# Sequence changes in a minibinder against a pyridoxamine 5'-phosphate oxidase N-terminal domain-containing protein

The target is a pyridoxamine 5'-phosphate oxidase N-terminal domain-containing protein.

Target sequence: MTTDGTLAKYRDIFEKKAFAHVATVGAGGAPQITPVWVDFDGKYIRFNTARGRVKDKNLQRHPHVALAAQDPDNPYRYVQVRGRAELTEQGAEAHIDALAKKYIGQDRYPWRRPGEVRVTVKVLPEHVQGMG

Starting binder sequence: RKWRPVADDDPDRLPSADTPGFSVSRVYASDDGRVIAIISRYKDGPRFVTTFSFDAAADRFLSITVRPATDDDDD

All structures and binding outcomes are computed predictions from a modelled interface, not measurements.

(1) Arg34Lys, Phe48Leu and Ile64Val together rank far worse than the starting binder, which remains the parent sequence. Binder Phe48 spans target Gln70, Pro75 and Tyr76, whereas leucine reaches only Gln70. Val64 still meets target Gln80, and Lys34 gains a hydrogen bond to the target Gly28 backbone. Lost aromatic coverage is a plausible cause, although binder Tyr42 also loses its hydrogen bonds to the target backbone.

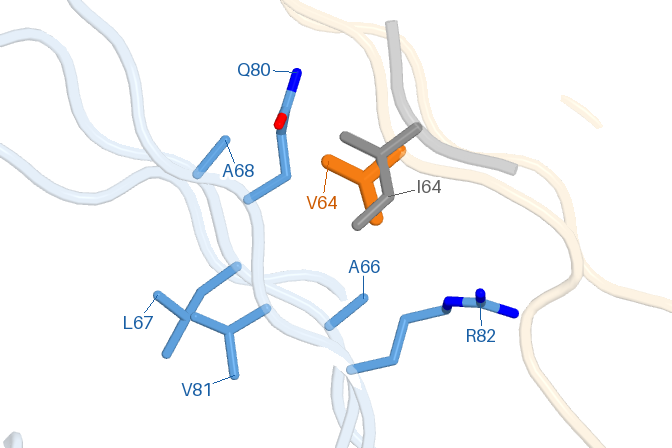
Ile64Val near target Ala66, Gln80 and Arg82, with the old side chain gray, the new one orange and target residues blue. Each close-up shows one of several predicted models, with close polar atoms joined by dashes; only those that persist from model to model count as bonds in the text.

(2) With Arg13Ala, Phe54Tyr and Phe61Asp, the modelled interaction gets much weaker. Binder Phe61 covers a largely nonpolar target patch including Ala23, Val25, Pro31 and Ala66, while the short, charged aspartate only grazes target Arg82. This loss probably outweighs the new hydrogen bond from Tyr54 to target His62. Ala13 makes little contact.

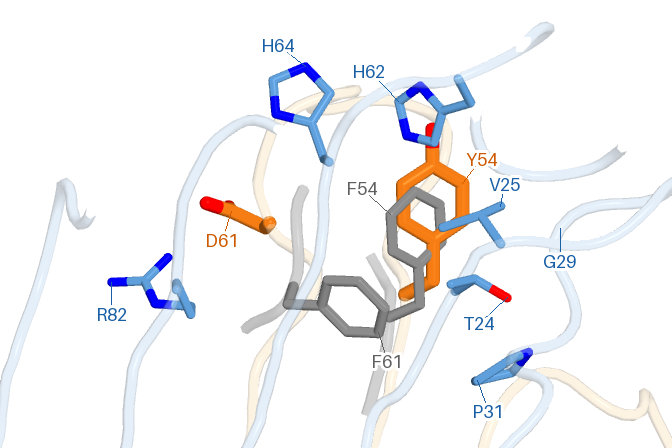
Phe61Asp and Phe54Tyr with target Val25, Pro31, His62 and Arg82.

(3) Ile38Leu is predicted to be harmful. Both isomers rest against target His21 and Ile33, so the contacts do not explain the result. The β-branched isoleucine may better suit this binder strand.

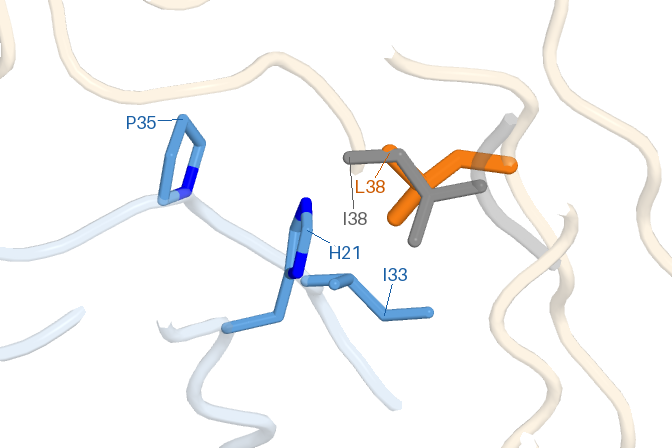
Ile38Leu beside target His21, Ile33 and Pro35.

(4) Val35Thr with Gly45Asn ranks better and becomes the parent sequence. In a binder loop, Asn45 reaches target Pro75, where glycine makes no lasting contact, while Thr35 only brushes target Pro31. Binder Pro15 also gains target Trp37. Either change could be responsible. The Tyr42 hydrogen bonds disappear here too, suggesting that they are dispensable.

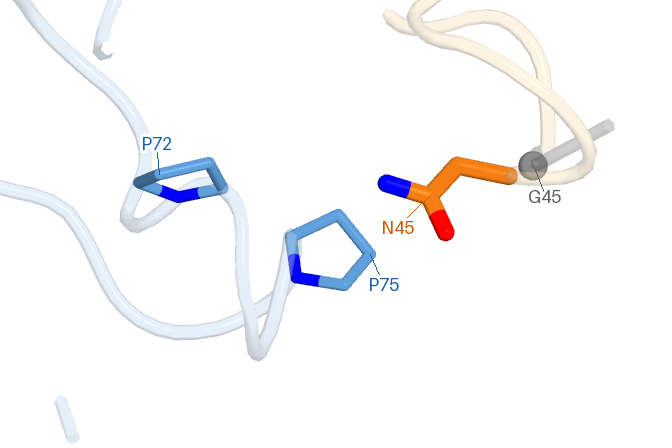
Gly45Asn with target Pro72 and Pro75.

(5) Asp8Leu and Asp9Pro are predicted to be harmless, but bring no gain and are not kept. Both loop positions acquire contacts, Leu8 with target Thr34 and Pro35, and Pro9 with target Thr34 and Val54. These may be offset at target Arg53, which loses its salt bridge to binder Asp12 and lies close to the like-charged binder Arg13.

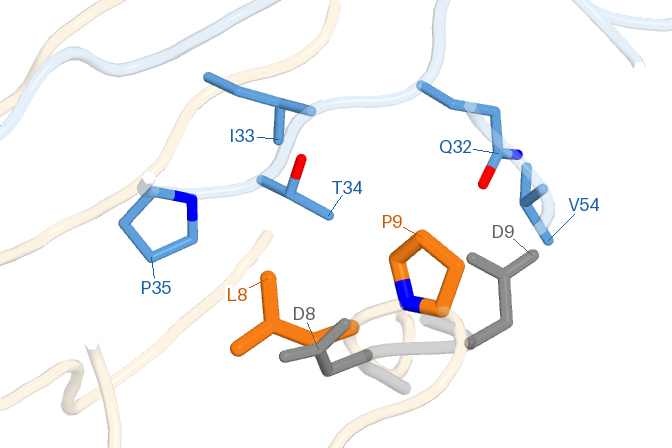
Asp9Pro and Asp8Leu near target Thr34, Pro35 and Val54.

(6) Asp9Ser with Asp10Ala ranks about the same, and the parent sequence stands. Ser9 stays unengaged, and Ala10 gives up a salt bridge to target Lys55. Either that ion pair contributes little, or new contacts, such as binder Ser16 with target Phe19 and Pro35, compensate.

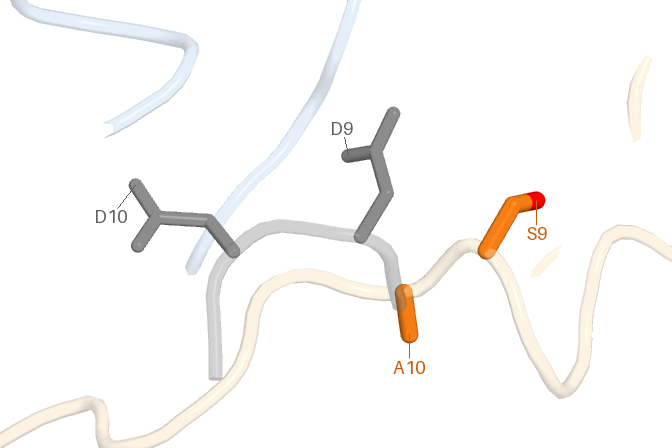
Asp10Ala and Asp9Ser, with the old binder superimposed on the new pose.

(7) Asp12Gly, Arg60Asp and Phe61Trp leave the modelled interaction essentially unchanged and are not adopted. Gly12 forfeits the salt bridge to target Arg53, while Asp60 forms one with target Arg82. Trp61 covers much the same target patch as phenylalanine, including Ala23, Val25 and Ala66, which suggests room for a larger aromatic ring.

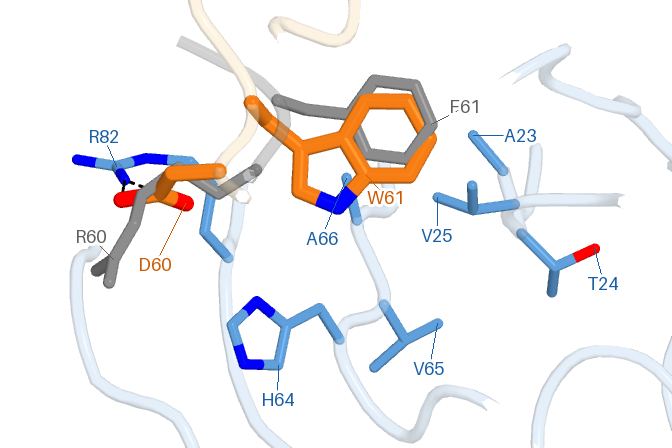
Phe61Trp and Arg60Asp with target Ala23, Val25, Ala66 and Arg82.

(8) The combination of Pro15Leu, Thr35Ser and Ile36Leu ranks worse. In the binder helix, Pro15 lies against target Phe19, Pro35, Val36 and Trp37, but leucine meets only target Tyr109. Ser35 and Leu36 keep their predecessors' contacts. This points to position 15, although the altered shape at 36 could also matter.

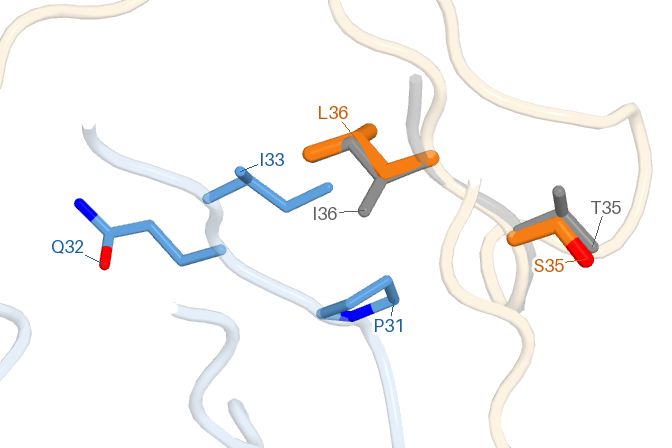
Ile36Leu and Thr35Ser beside target Pro31, Gln32 and Ile33.

(9) Asp59Gly is predicted to be harmless, leaving the parent sequence in place. The aspartate touches and hydrogen-bonds to target His62, and glycine bonds to the same residue through its backbone, so the side chain appears unnecessary.

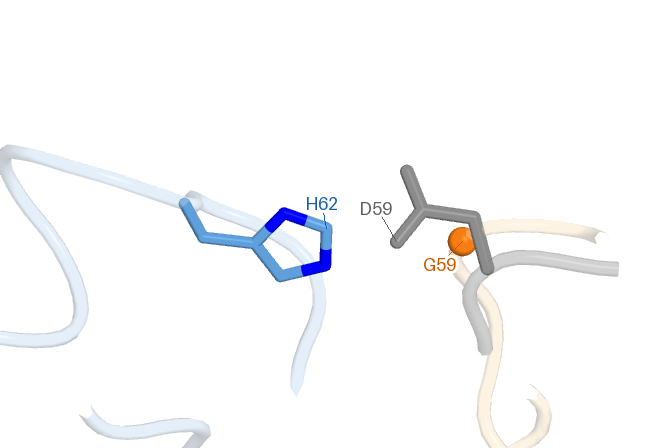
Asp59Gly next to target His62.

(10) Phe48Tyr ranks level with the parent sequence and is not retained. Tyrosine preserves the contacts with target Gln70, Pro75 and Tyr76, consistent with the ring doing the work and the hydroxyl adding little.

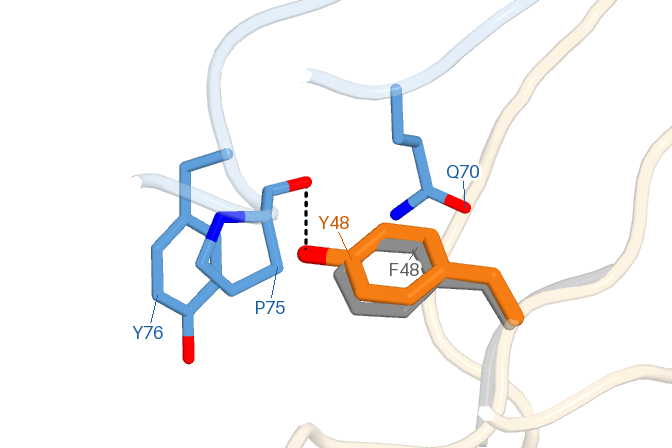
Phe48Tyr with target Gln70, Pro75 and Tyr76.

(11) Asp9Ser with Ile36Arg weakens the modelled interaction. Ser9 hydrogen-bonds to target Gln32, and Arg36 to the target Pro31 backbone, but position 36 no longer lies against Gln32. Binder Phe61 also loses target Pro31. Since Asp9Ser is tolerated in variant 6, the likelier cause is a long, charged arginine on a mostly nonpolar surface.

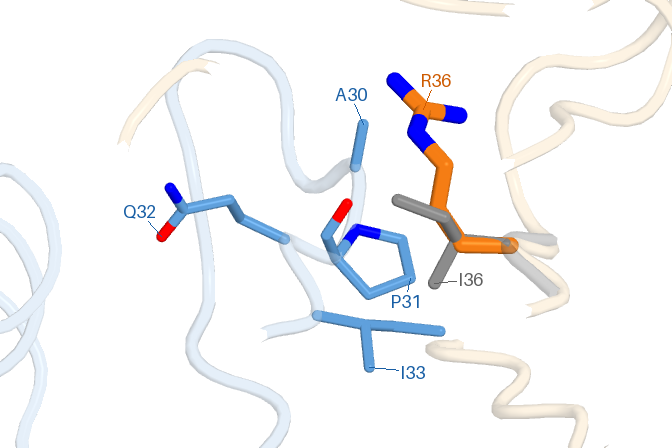
Ile36Arg near target Ala30, Pro31, Gln32 and Ile33.

(12) Leu14Asp is predicted to be neutral and is not carried forward. This helix position trades nonpolar contact with target Tyr109 for salt bridges to target Arg53 and Lys55. The ion pairs may only just repay the lost packing and the cost of stripping water from the charges.

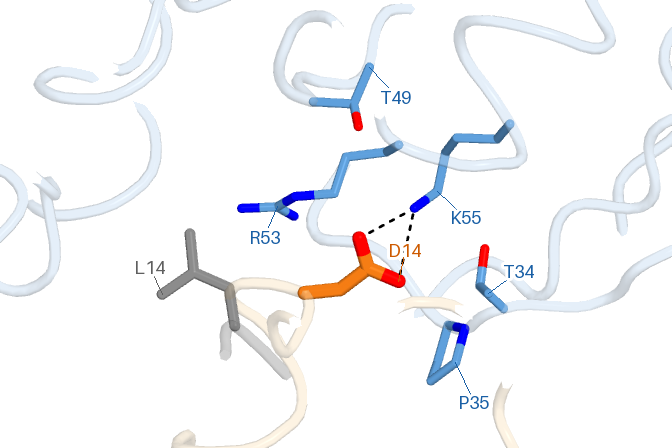
Leu14Asp with target Arg53 and Lys55, the old binder overlaid on the new pose.

(13) Phe22Trp with Phe52His ranks far worse. Binder Phe52 contacts target His21, Ala23, Ile33, Ala66 and Leu67. The smaller, more polar histidine retains only His21 and Ile33, and the binder shifts on the target. Trp22 keeps target Phe19 and Pro35 and adds His21, so lost hydrophobic packing at position 52 is the more probable cause.

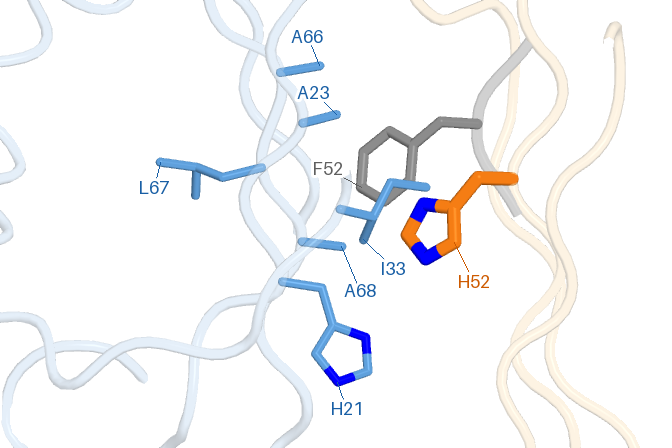
Phe52His among target His21, Ala23, Ile33, Ala66 and Leu67.

(14) Asp18Lys is predicted to be helpful and enters the parent sequence. Both residues contact target Trp111 from the binder helix, but lysine's methylene chain and positive charge may suit an indole ring better than a carboxylate does. Binder Pro15 also gains Trp111, and binder Ser16 engages target Phe19 and Pro35, although the Asp12 salt bridge to target Arg53 is lost.

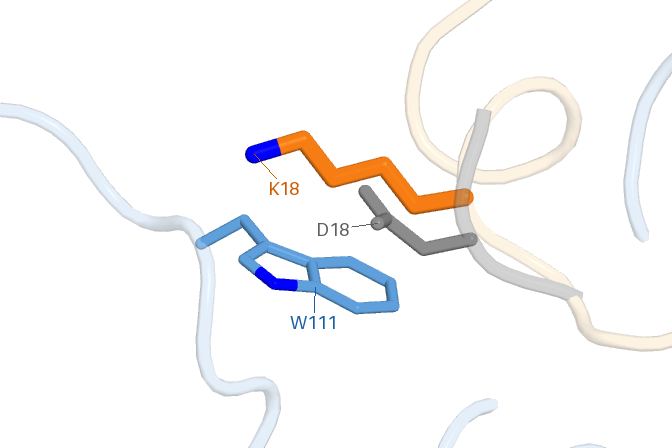
Asp18Lys beside target Trp111.

(15) With Ala17Leu, Asp59Gly and Leu62Ser, the modelled interaction gets stronger, and all three join the parent sequence. Local contacts explain little: Leu17 has no stable target partner, Ser62 only skims target Arg82, and Gly59 bonds to target His62 as in the neutral variant 9. Elsewhere, binder Pro11 gains target Arg53 and binder Asp12 hydrogen-bonds to target Thr49, so the helix may be better seated.

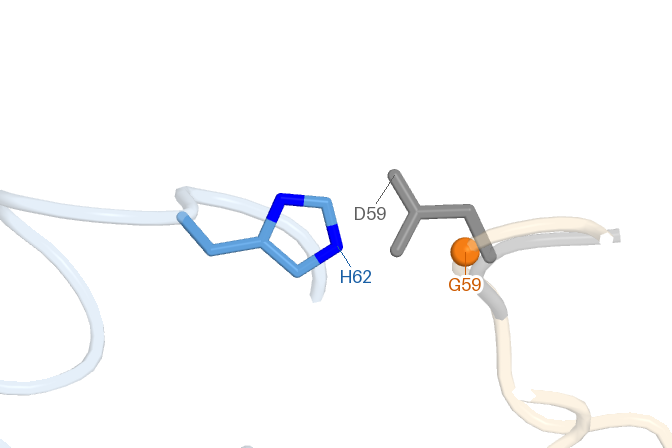
Asp59Gly with target His62.

(16) Pro11Glu, Pro15Met and Ile36Tyr are together predicted to be harmful. Glu11 adds salt bridges to target Arg53 and Arg113. Met15 reaches target Ile96 but loses target Tyr109 and the backbone hydrogen bond to target Trp37, while Tyr36 exchanges target Gln32 for Ala30. As in variant 8, the effects at positions 15 and 36 cannot be separated.

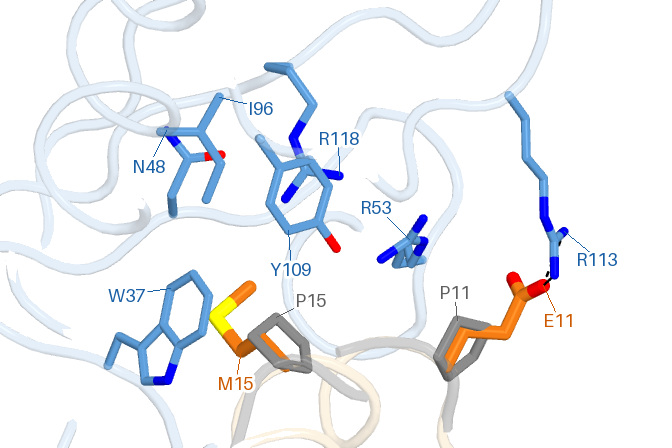
Pro15Met and Pro11Glu near target Trp37, Arg53, Ile96, Tyr109 and Arg113.

(17) Ser16Asp with Asn45Gly ranks worse. Binder Ser16 touches target Phe19 and hydrogen-bonds to the backbone of target Pro35 and Val36. Aspartate, which lacks serine's donor hydroxyl, keeps only a contact with Pro35. Gly45 releases target Pro75. Both losses may contribute, and the return of the binder's Tyr42 hydrogen bonds does not make up the difference.

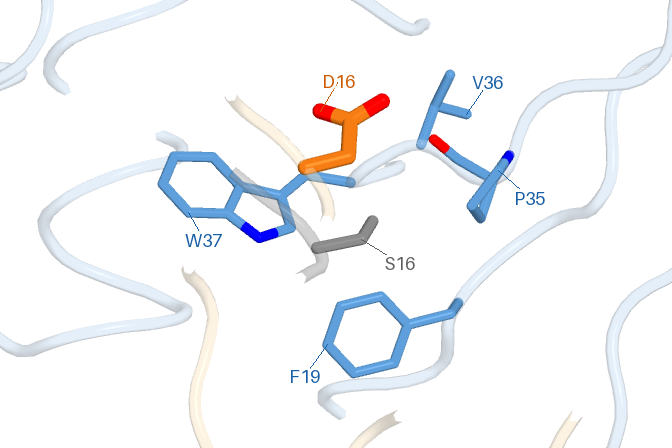
Ser16Asp with target Phe19, Pro35, Val36 and Trp37.

(18) Phe48Val, Phe52Tyr and Arg60His make the modelled interaction much weaker. Val48 loses target Gln70, His60 leaves target His64, and Tyr52 gives up target Ala23, Ile33, Ala66 and Leu67, touching only His21 and Ala68 as the binder moves. A hydroxyl may fit poorly in this nonpolar site, but no single change is isolated.

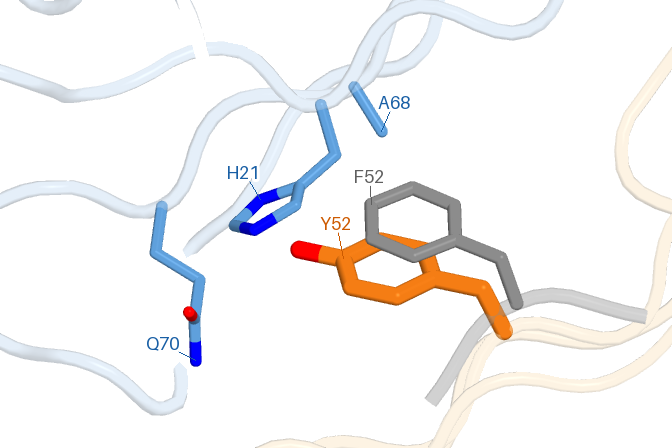
Phe52Tyr with target His21, Ala68 and Gln70, the old binder superimposed on the new pose.

The best design overall is variant 15, which carries Ala17Leu, Asp18Lys, Val35Thr, Gly45Asn, Asp59Gly and Leu62Ser. It ranks far better than the starting binder, and its interface is predicted with confidence.

Final binder sequence: RKWRPVADDDPDRLPSLKTPGFSVSRVYASDDGRTIAIISRYKDNPRFVTTFSFDAAAGRFSSITVRPATDDDDD

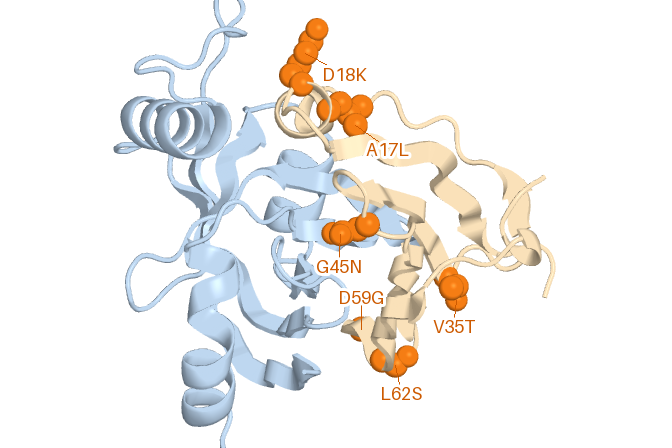
The final complex, with the target pale blue, the binder pale orange and side chains that differ from the start as orange spheres.

Against this target, the predictions favor a binder sheet that presents aromatic rings: Phe52 against target His21, Ala23, Ile33, Ala66 and Leu67; phenylalanine or tryptophan at 61 over target Ala23, Pro31 and Ala66; and phenylalanine or tyrosine at 48 across target Gln70, Pro75 and Tyr76. Beside target Ile33, they favor isoleucine at binder position 38 and probably at 36.

Around this core, they favor binder Pro15 at target Trp37, a small hydrogen-bond donor at 16 for the target Pro35 and Val36 backbone, lysine at 18 against target Trp111, and asparagine at 45 next to target Pro75. Many of these preferences are inferred from combined changes. The predictions argue most strongly against smaller or more polar residues at binder positions 52 and 61 and against removing the ring at 48, and variants that add peripheral salt bridges bring no net predicted gain.